Q: The target is a BLUF domain-containing protein from Sphingomonas: MHQIIYISTARPGITQADVDAVLTSSRANNARDGITGLLISDGTRFLQALEGQRKLVETAYDRIRRDARHRAAVILSSKDISDRQFGSWDMAFGGFGKIRDGGALRDVVDRLVAEVRDPNTRALFSGFTRIARKTAA

The starting binder is a nanobody, numbered sequentially along its chain: QVQLQESGGGLVQAGGSLRLSCAASGITSIIENAAWYRQTPGKQRERIAIIYILGEASYVDSVKGRFTISRDDAKNTMYLQMNSLIPEDTAVYYCNLRLVGRRPGGNFWGRGTQVTVSS

Predicted complex (target, then binder):
Amino acid sequence: MHQIIYISTARPGITQADVDAVLTSSRANNARDGITGLLISDGTRFLQALEGQRKLVETAYDRIRRDARHRAAVILSSKDISDRQFGSWDMAFGGFGKIRDGGALRDVVDRLVAEVRDPNTRALFSGFTRIARKTAA
Amino acid sequence: QVQLQESGGGLVQAGGSLRLSCAASGITSIIENAAWYRQTPGKQRERIAIIYILGEASYVDSVKGRFTISRDDAKNTMYLQMNSLIPEDTAVYYCNLRLVGRRPGGNFWGRGTQVTVSS
Repeated sequence: MHQIIYISTARPGITQADVDAVLTSSRANNARDGITGLLISDGTRFLQALEGQRKLVETAYDRIRRDARHRAAVILSSKDISDRQFGSWDMAFGGFGKIRDGGALRDVVDRLVAEVRDPNTRALFSGFTRIARKTAA
Repeated sequence: QVQLQESGGGLVQAGGSLRLSCAASGITSIIENAAWYRQTPGKQRERIAIIYILGEASYVDSVKGRFTISRDDAKNTMYLQMNSLIPEDTAVYYCNLRLVGRRPGGNFWGRGTQVTVSS
């Protein structure tokens, strides 16, 4: 079984409705293909984990990478796993909000990844919500 | 064993207000989103409001500015405040929850509560 975790830049003006449309379509495909994972966003970036059979995960990532709703996808982790880290999830969505108030998004993400057993996987998601945005100094 | 119970429906005069509640029991994970649907006889069930995990809400045009969805995660309860009601709002109202970590079909539905708006 294989896991990919990637980060990307959301296109300007992306909305919750845009993300809902993607999630509605992808959840049916993910159930068919046995793909589980988690998608979160702070309104400017996406972080996503995909888990399943390697070929199906790689095919899903290639399709996602080409999606116009984001750009500059970069793989942060790609590894074989013995156990799913996101259980039987077909693709959970963990918020869509501004990182400026990191407390609310951070609290939600911390609850979502609390059952994730791999500390490296958990740290990537927790770290996403803790990046302080530097103002021009 | 997740169970949803709607309350707050009933008969109200046009221009009046109602507050619907949806109490959830048996919740063992995070509510990803909650929604209110309504259905009139002979029509398909329509989603009229949804509230997401961080509190953002979306509405269909026919209820914007009159209805407000909210959630209280400490009580596992969702609300629909319905103001300026019109006879066209007459329907059975259903609450719906999606829990984090559920596969397709992991949505949960209440039994519905009747709202009747008289002229």

Where do they meet?

A: Every structure and binding outcome here is computed, not measured. The site spans target helices bearing Asp20, Arg27, Val108 and Leu112, plus the strand and loops around Ala92. The binder reaches it with all three CDR loops.

Q: What does changing the binder's arginine 98 to isoleucine do?

A: Arg98, in CDR3, forms a salt bridge with target Asp90 while lying against the like-charged Arg27. The mutation is expected to hurt. No reliable pose emerges, suggesting that the bridge outweighs the repulsion.

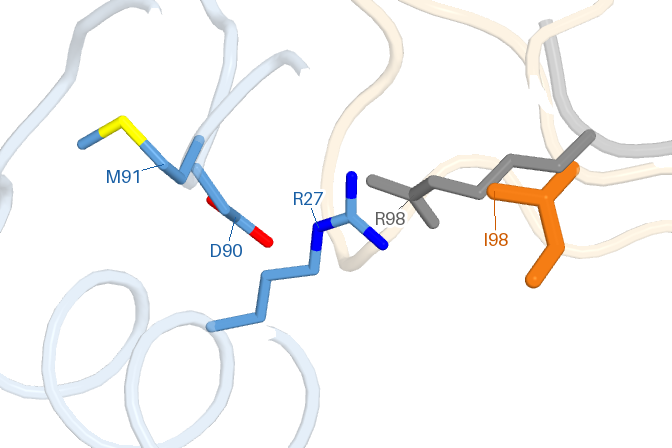
Arginine 98 to isoleucine near Arg27, Asp90 and Met91, with the old side chain gray, the new one orange and target residues blue. These views use one predicted model apiece and draw its polar contacts as dashes; the text goes by what most predictions agree on, which may be fewer bonds.

Q: What about isoleucine 53 to valine, arginine 102 to tyrosine and arginine 103 to lysine?

A: Ile53 in CDR2 rests on target Val108. In CDR3, Arg102 grazes target residues 88 to 90, and Arg103 hydrogen-bonds to the target's Ser88 backbone. This variant underperforms in silico. Its placement is uncertain, and no single mutation can be blamed.

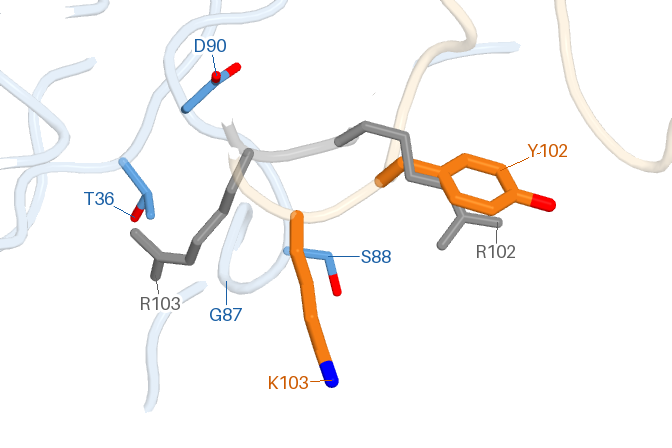
Arginine 103 to lysine and arginine 102 to tyrosine, near target Gly87, Ser88 and Asp90.

Q: Isoleucine 31 to valine with glutamate 56 to glycine?

A: Ile31 in CDR1 has no lasting contact, and Glu56 in CDR2 brushes target Gln16, Phe96 and Gly97. The pair comes out ahead in the prediction and becomes the incumbent. The pose shifts: binder Tyr52 trades target Gln16 for Leu23, and binder Ser58 meets Asp20. Shedding glutamate's bulk or charge may allow this, though neither mutation is isolated.

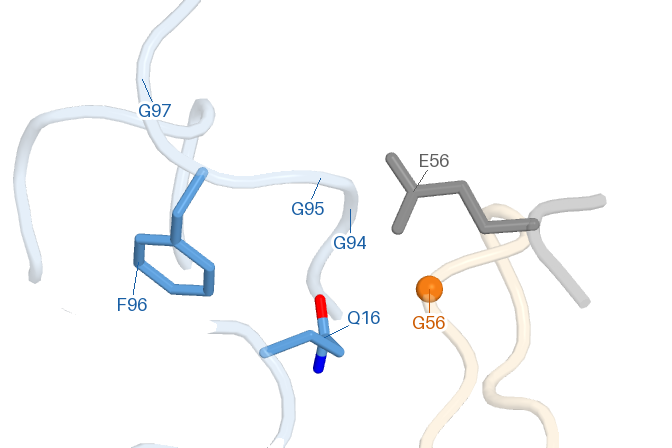
Glutamate 56 to glycine, beside target Gln16, Phe96 and Gly97.

Q: Glutamate 32 to asparagine with serine 58 to glutamine?

A: Glu32, in CDR1, pairs with target Arg27 and hydrogen-bonds to the Met91 backbone, close to the acidic Asp90. Ser58 in CDR2 touches target Asp20. The variant is a much poorer predicted binder, without a dependable pose. Losing the carboxylate could explain that, but Gln58 may contribute.

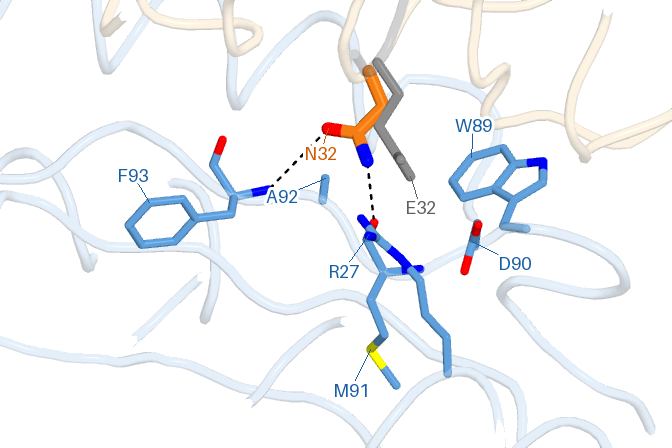
Glutamate 32 to asparagine, near target Arg27, Asp90 and Met91.

Q: Isoleucine 50 to lysine, leucine 54 to tyrosine and arginine 98 to glutamine?

A: In CDR2, Ile50 skims target Asp20, and Leu54 nestles among Phe93, Gly94, Ala104, Leu105 and Val108. Arg98 lies against target Arg27. The combination falls far behind in the prediction. The pose is unresolved, so crowding by tyrosine is only one possible cause.

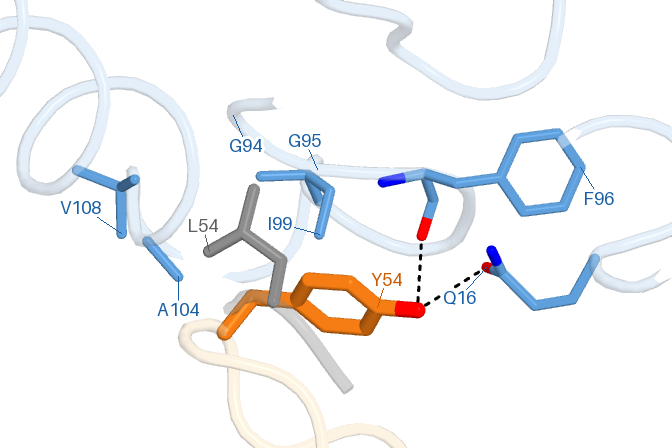
Leucine 54 to tyrosine, among target Gly94, Ala104 and Val108.

Q: Glutamate 32 to valine alone?

A: This removes the side chain engaging target Arg27 and Met91, and is expected to hurt greatly. No convincing pose remains. Valine can neither pair with a charge nor hydrogen-bond through its side chain, so this spot probably needs glutamate's polar reach.

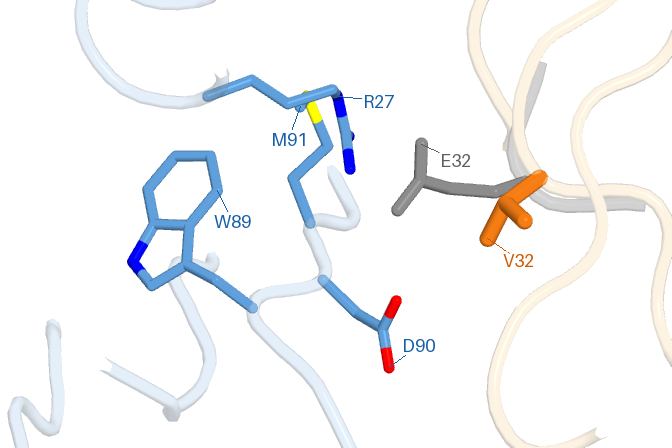
Glutamate 32 to valine, overlaid on the earlier pose near target Arg27 and Met91.

Q: Glutamate 32 to leucine, glycine 56 to arginine and serine 58 to glycine?

A: Glu32 holds target Arg27 and Met91, Gly56 grazes Gln16, and Ser58 touches Asp20. The variant is expected to be a far weaker binder and cannot be placed reliably. Losing Glu32 may suffice, obscuring the other two mutations.

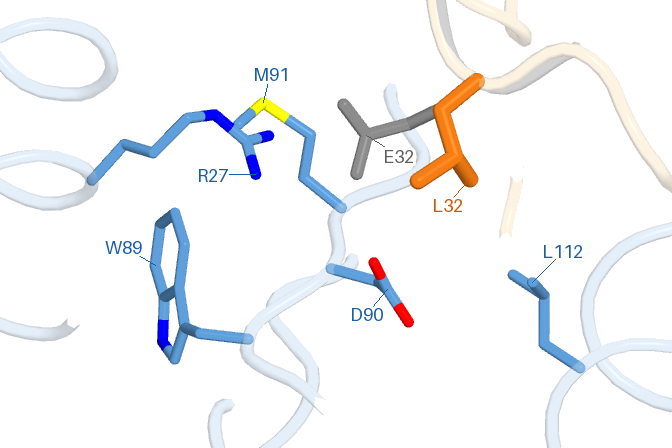
Glutamate 32 to leucine, overlaid on the earlier pose near target Arg27, Asp90 and Met91.

Q: Serine 58 to valine?

A: Serine's one partner is target Asp20. Valine outperforms it in silico, giving a new incumbent. Val58 lies against Gln16 and Ala17 as well as Asp20, so its branched, nonpolar side chain probably covers more of that helix.

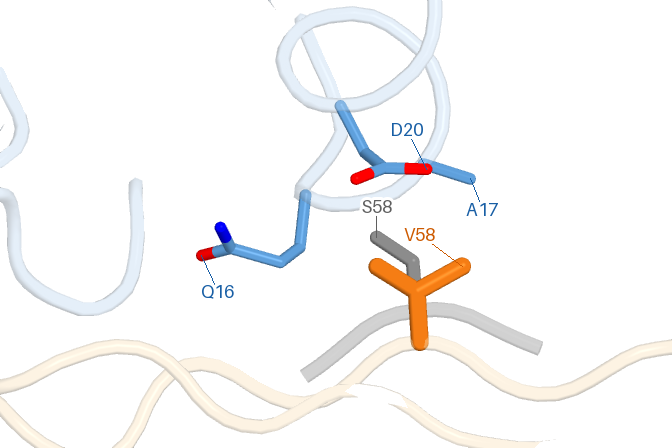
Serine 58 to valine, against target Gln16, Ala17 and Asp20.

Q: Glutamate 32 to phenylalanine, tyrosine 52 to lysine and leucine 54 to isoleucine?

A: Glu32 still engages target Arg27 and Met91. Tyr52 in CDR2 hydrogen-bonds to target Asp20 and touches Leu23 and Phe93. Leu54 fills its hydrophobic patch, its backbone bonding to target Arg100. The variant underperforms badly in silico. With no trustworthy pose and three well-connected residues replaced, the cause stays open.

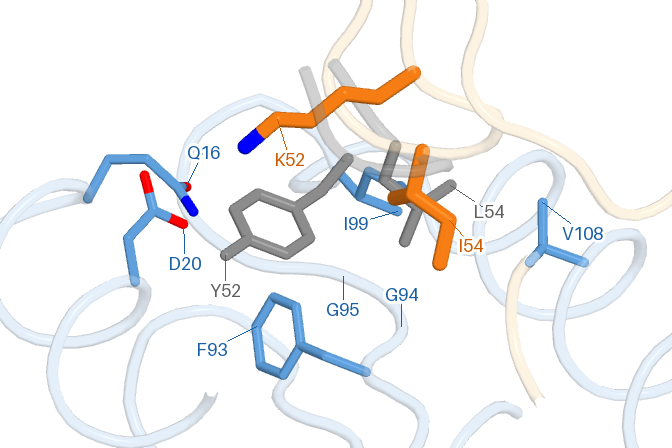
Leucine 54 to isoleucine and tyrosine 52 to lysine, near target Asp20, Phe93 and Val108.

Q: Arginine 102 to proline?

A: Arg102 leans on target Gly87. The prediction is about level, so the incumbent stays. Proline touches target Glu115 instead, apparently an even exchange.

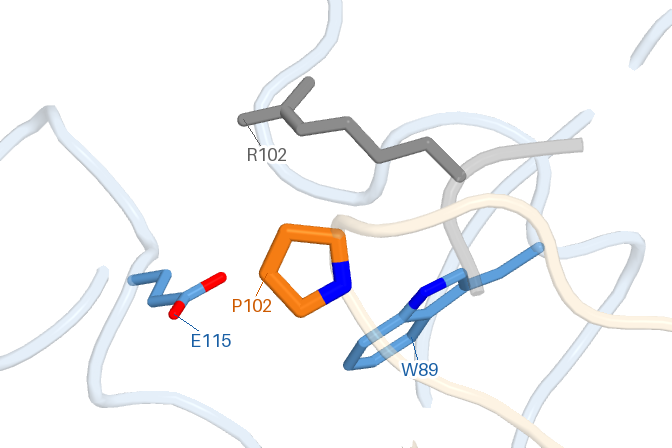
Arginine 102 to proline near target Trp89 and Glu115, with the old binder overlaid on the new pose.

Q: Arginine 102 to proline, together with valine 100 to threonine and proline 104 to arginine?

A: In CDR3, Val100 contacts target Asp90 and Leu112, Arg102 contacts Gly87, and Pro104 has no steady partner. This is a better predicted binder, and all three carry forward. Pro102 meets target Leu112 and Glu115, Thr100 and Arg104 make only glancing contacts, and Glu32 gains a hydrogen bond to the target's Phe93 backbone. Proline alone was neutral, so the benefit may come from reshaping the loop as a whole.

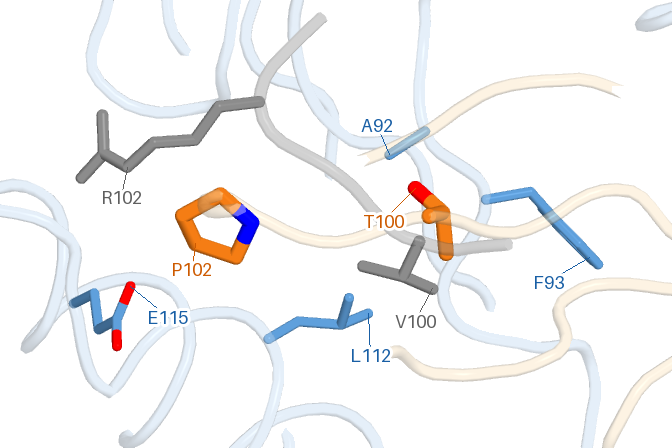
Arginine 102 to proline and valine 100 to threonine near target Phe93, Leu112 and Glu115, with the old binder overlaid on the new pose.

Q: And proline 102 back to arginine?

A: Pro102 sits on target Leu112 and Glu115. The reversal comes out behind in the prediction. The pose shifts, with arginine returning to target Gly87, near the like-charged Arg117, and Glu32 switching from the Phe93 backbone to Met91's. Proline thus seems to matter once Thr100 and Arg104 are present.

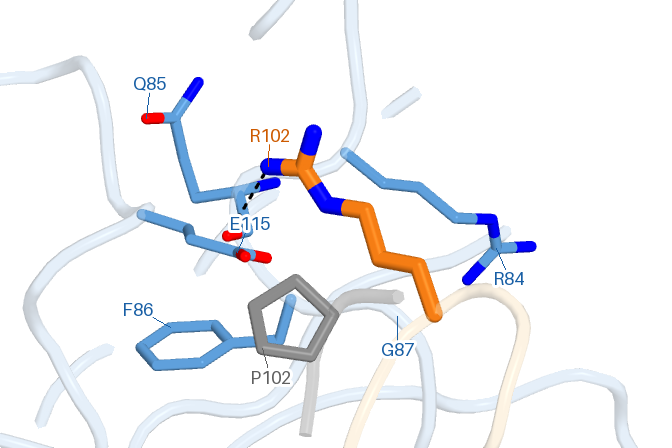
Proline 102 to arginine near target Gly87 and Glu115, with the old binder overlaid on the new pose.

Q: Glutamate 32 to tyrosine with leucine 54 to phenylalanine?

A: Glu32 bonds to the target's Phe93 backbone, and Leu54 contacts Gly95, Ala104 and Leu105. A much weaker binder is expected. Phe54 keeps Ala104 and Leu105 and reaches Val108, but Tyr32 has no stable contact and binder Ile30 loses target Leu112. That points toward Glu32 again, without clearing Phe54.

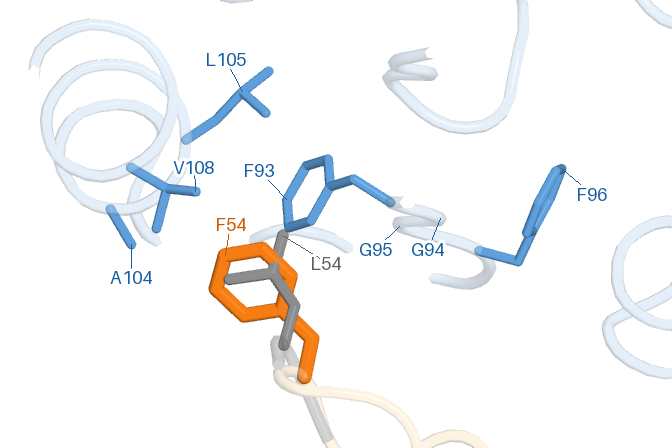
Leucine 54 to phenylalanine, among target Ala104, Leu105 and Val108.

Q: Serine 29 to glycine with alanine 57 to threonine?

A: Ser29 in CDR1 has no regular partner, and Ala57 in CDR2 just reaches target Gln16. Predicted binding is essentially unchanged, and neither is kept. Gly29 brushes target Arg111 and Thr57 brushes Gln16, so both positions look peripheral.

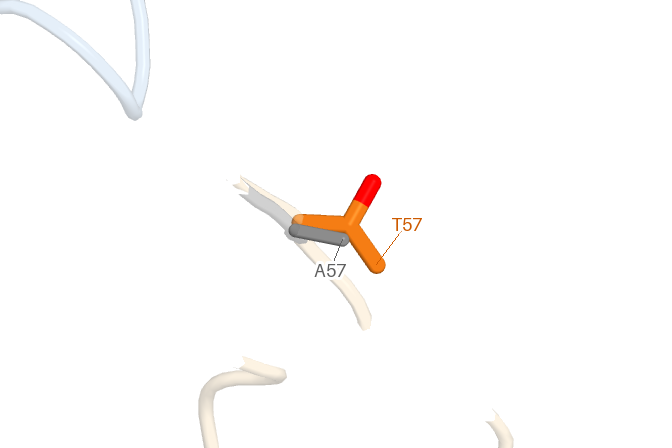
Alanine 57 to threonine, with no target residue close enough to draw.

Q: Glycine 56 to leucine?

A: Gly56 makes only faint contact with target Gln16. Leucine is expected to hurt. It settles against Gln16, Val19 and Phe96, and Leu54 gains target Val108, but Tyr52 loses Gln16. Added contacts need not help: bulk here may disturb how CDR2 sits.

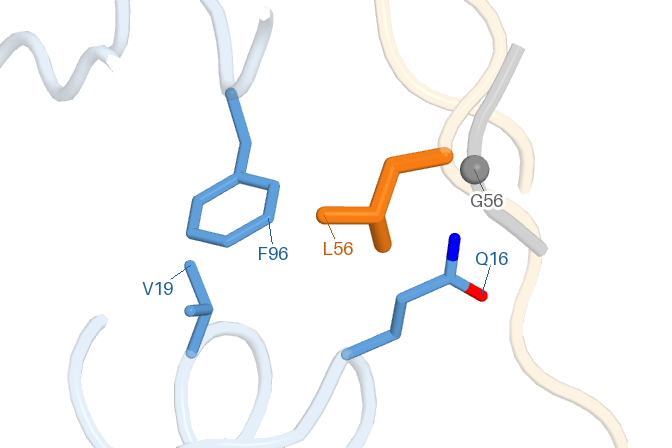
Glycine 56 to leucine, beside target Gln16, Val19 and Phe96.

Q: Isoleucine 30 to aspartate with leucine 54 to valine?

A: Ile30, in CDR1, covers target Arg111 and Leu112, while Leu54 meets Gly95, Ala104 and Leu105. The result is a poorer predicted binder. Asp30 forms a salt bridge with Arg111 but gives up Leu112. Val54 adds Val108 and a backbone bond to target Phe96, while Ile53 loses Val108. The new polar bonds may not repay the lost hydrophobic contact.

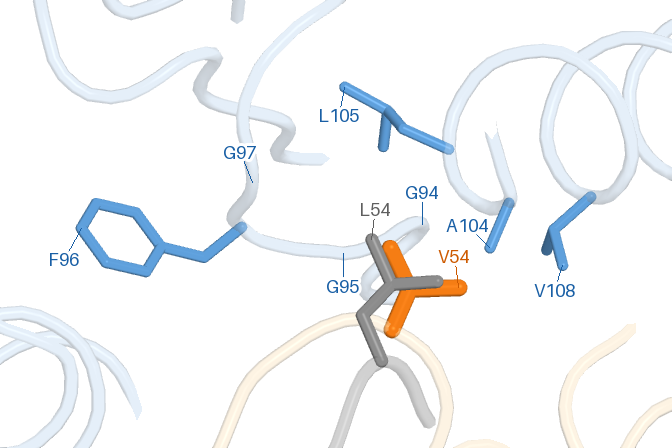
Leucine 54 to valine, near target Gly95, Phe96, Ala104 and Val108.

Q: Alanine 57 to threonine by itself?

A: Ala57 skims target Gln16. The variant ties with the incumbent in silico and is not adopted. Threonine makes the same marginal contact, presumably leaving the interface undisturbed.

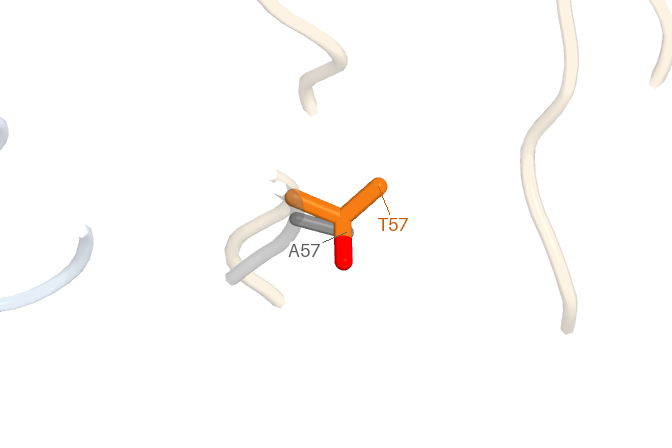
Alanine 57 to threonine, with no target residue near enough to show.

Q: Isoleucine 30 to valine, isoleucine 53 to arginine and alanine 57 to glycine?

A: Ile30 covers target Arg111 and Leu112, Ile53 rests on Val108, and Ala57 grazes Gln16. This variant comes out far behind in the prediction. Val30 keeps both partners, Gly57 loses its contact, and binder Gly101 gains a backbone bond to target Trp89. Arg53 still touches Val108 but brings positive charge near Arg111, a plausible though unisolated cause.

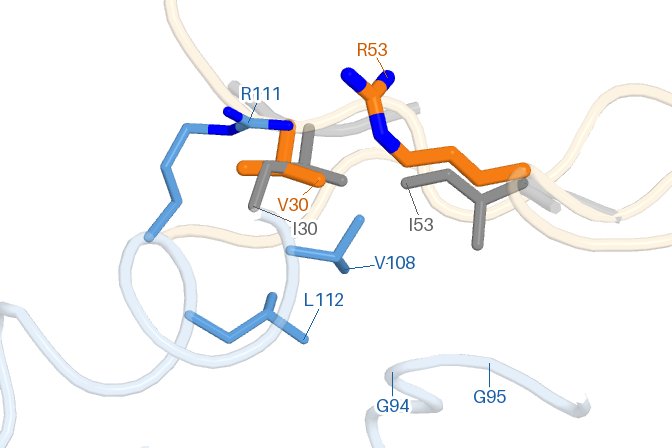
Isoleucine 30 to valine and isoleucine 53 to arginine, near target Val108, Arg111 and Leu112.

Q: Which design is best overall?

A: The one carrying Val31, Gly56, Val58, Thr100, Pro102 and Arg104: QVQLQESGGGLVQAGGSLRLSCAASGITSIVENAAWYRQTPGKQRERIAIIYILGGAVYVDSVKGRFTISRDDAKNTMYLQMNSLIPEDTAVYYCNLRLTGPRRGGNFWGRGTQVTVSS

It is a far better predicted binder than the start, with moderate confidence in its modelled interface.

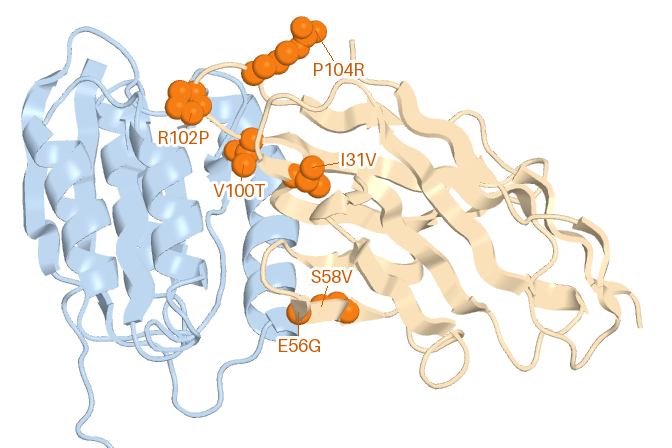
The final complex, target pale blue and binder pale orange, with side chains that differ from the start as orange spheres.

Q: What does this target want from a binder?

A: The predictions favor glutamate at binder position 32, finally bonded to the target's Phe93 backbone. Every variant replacing it does far worse. They also favor hydrophobic side chains along the helices: Ile30 on target Arg111 and Leu112, Ile53 on Val108, Leu54 on Ala104 and Leu105, and Val58 on Gln16 and Ala17. The first three are changed only in combinations, so their individual roles are less certain.

Target acids find partners too: Asp20 with binder Tyr52 and framework Arg47, Asp90 with Arg98, and Glu115 with Arg103. Pro102 is favored alongside Thr100 and Arg104, while positions 29 and 57 seem tolerant. The predictions argue against removing Glu32 or Arg98 and against bulk at 56, and, more tentatively, against charge at 30 or 53.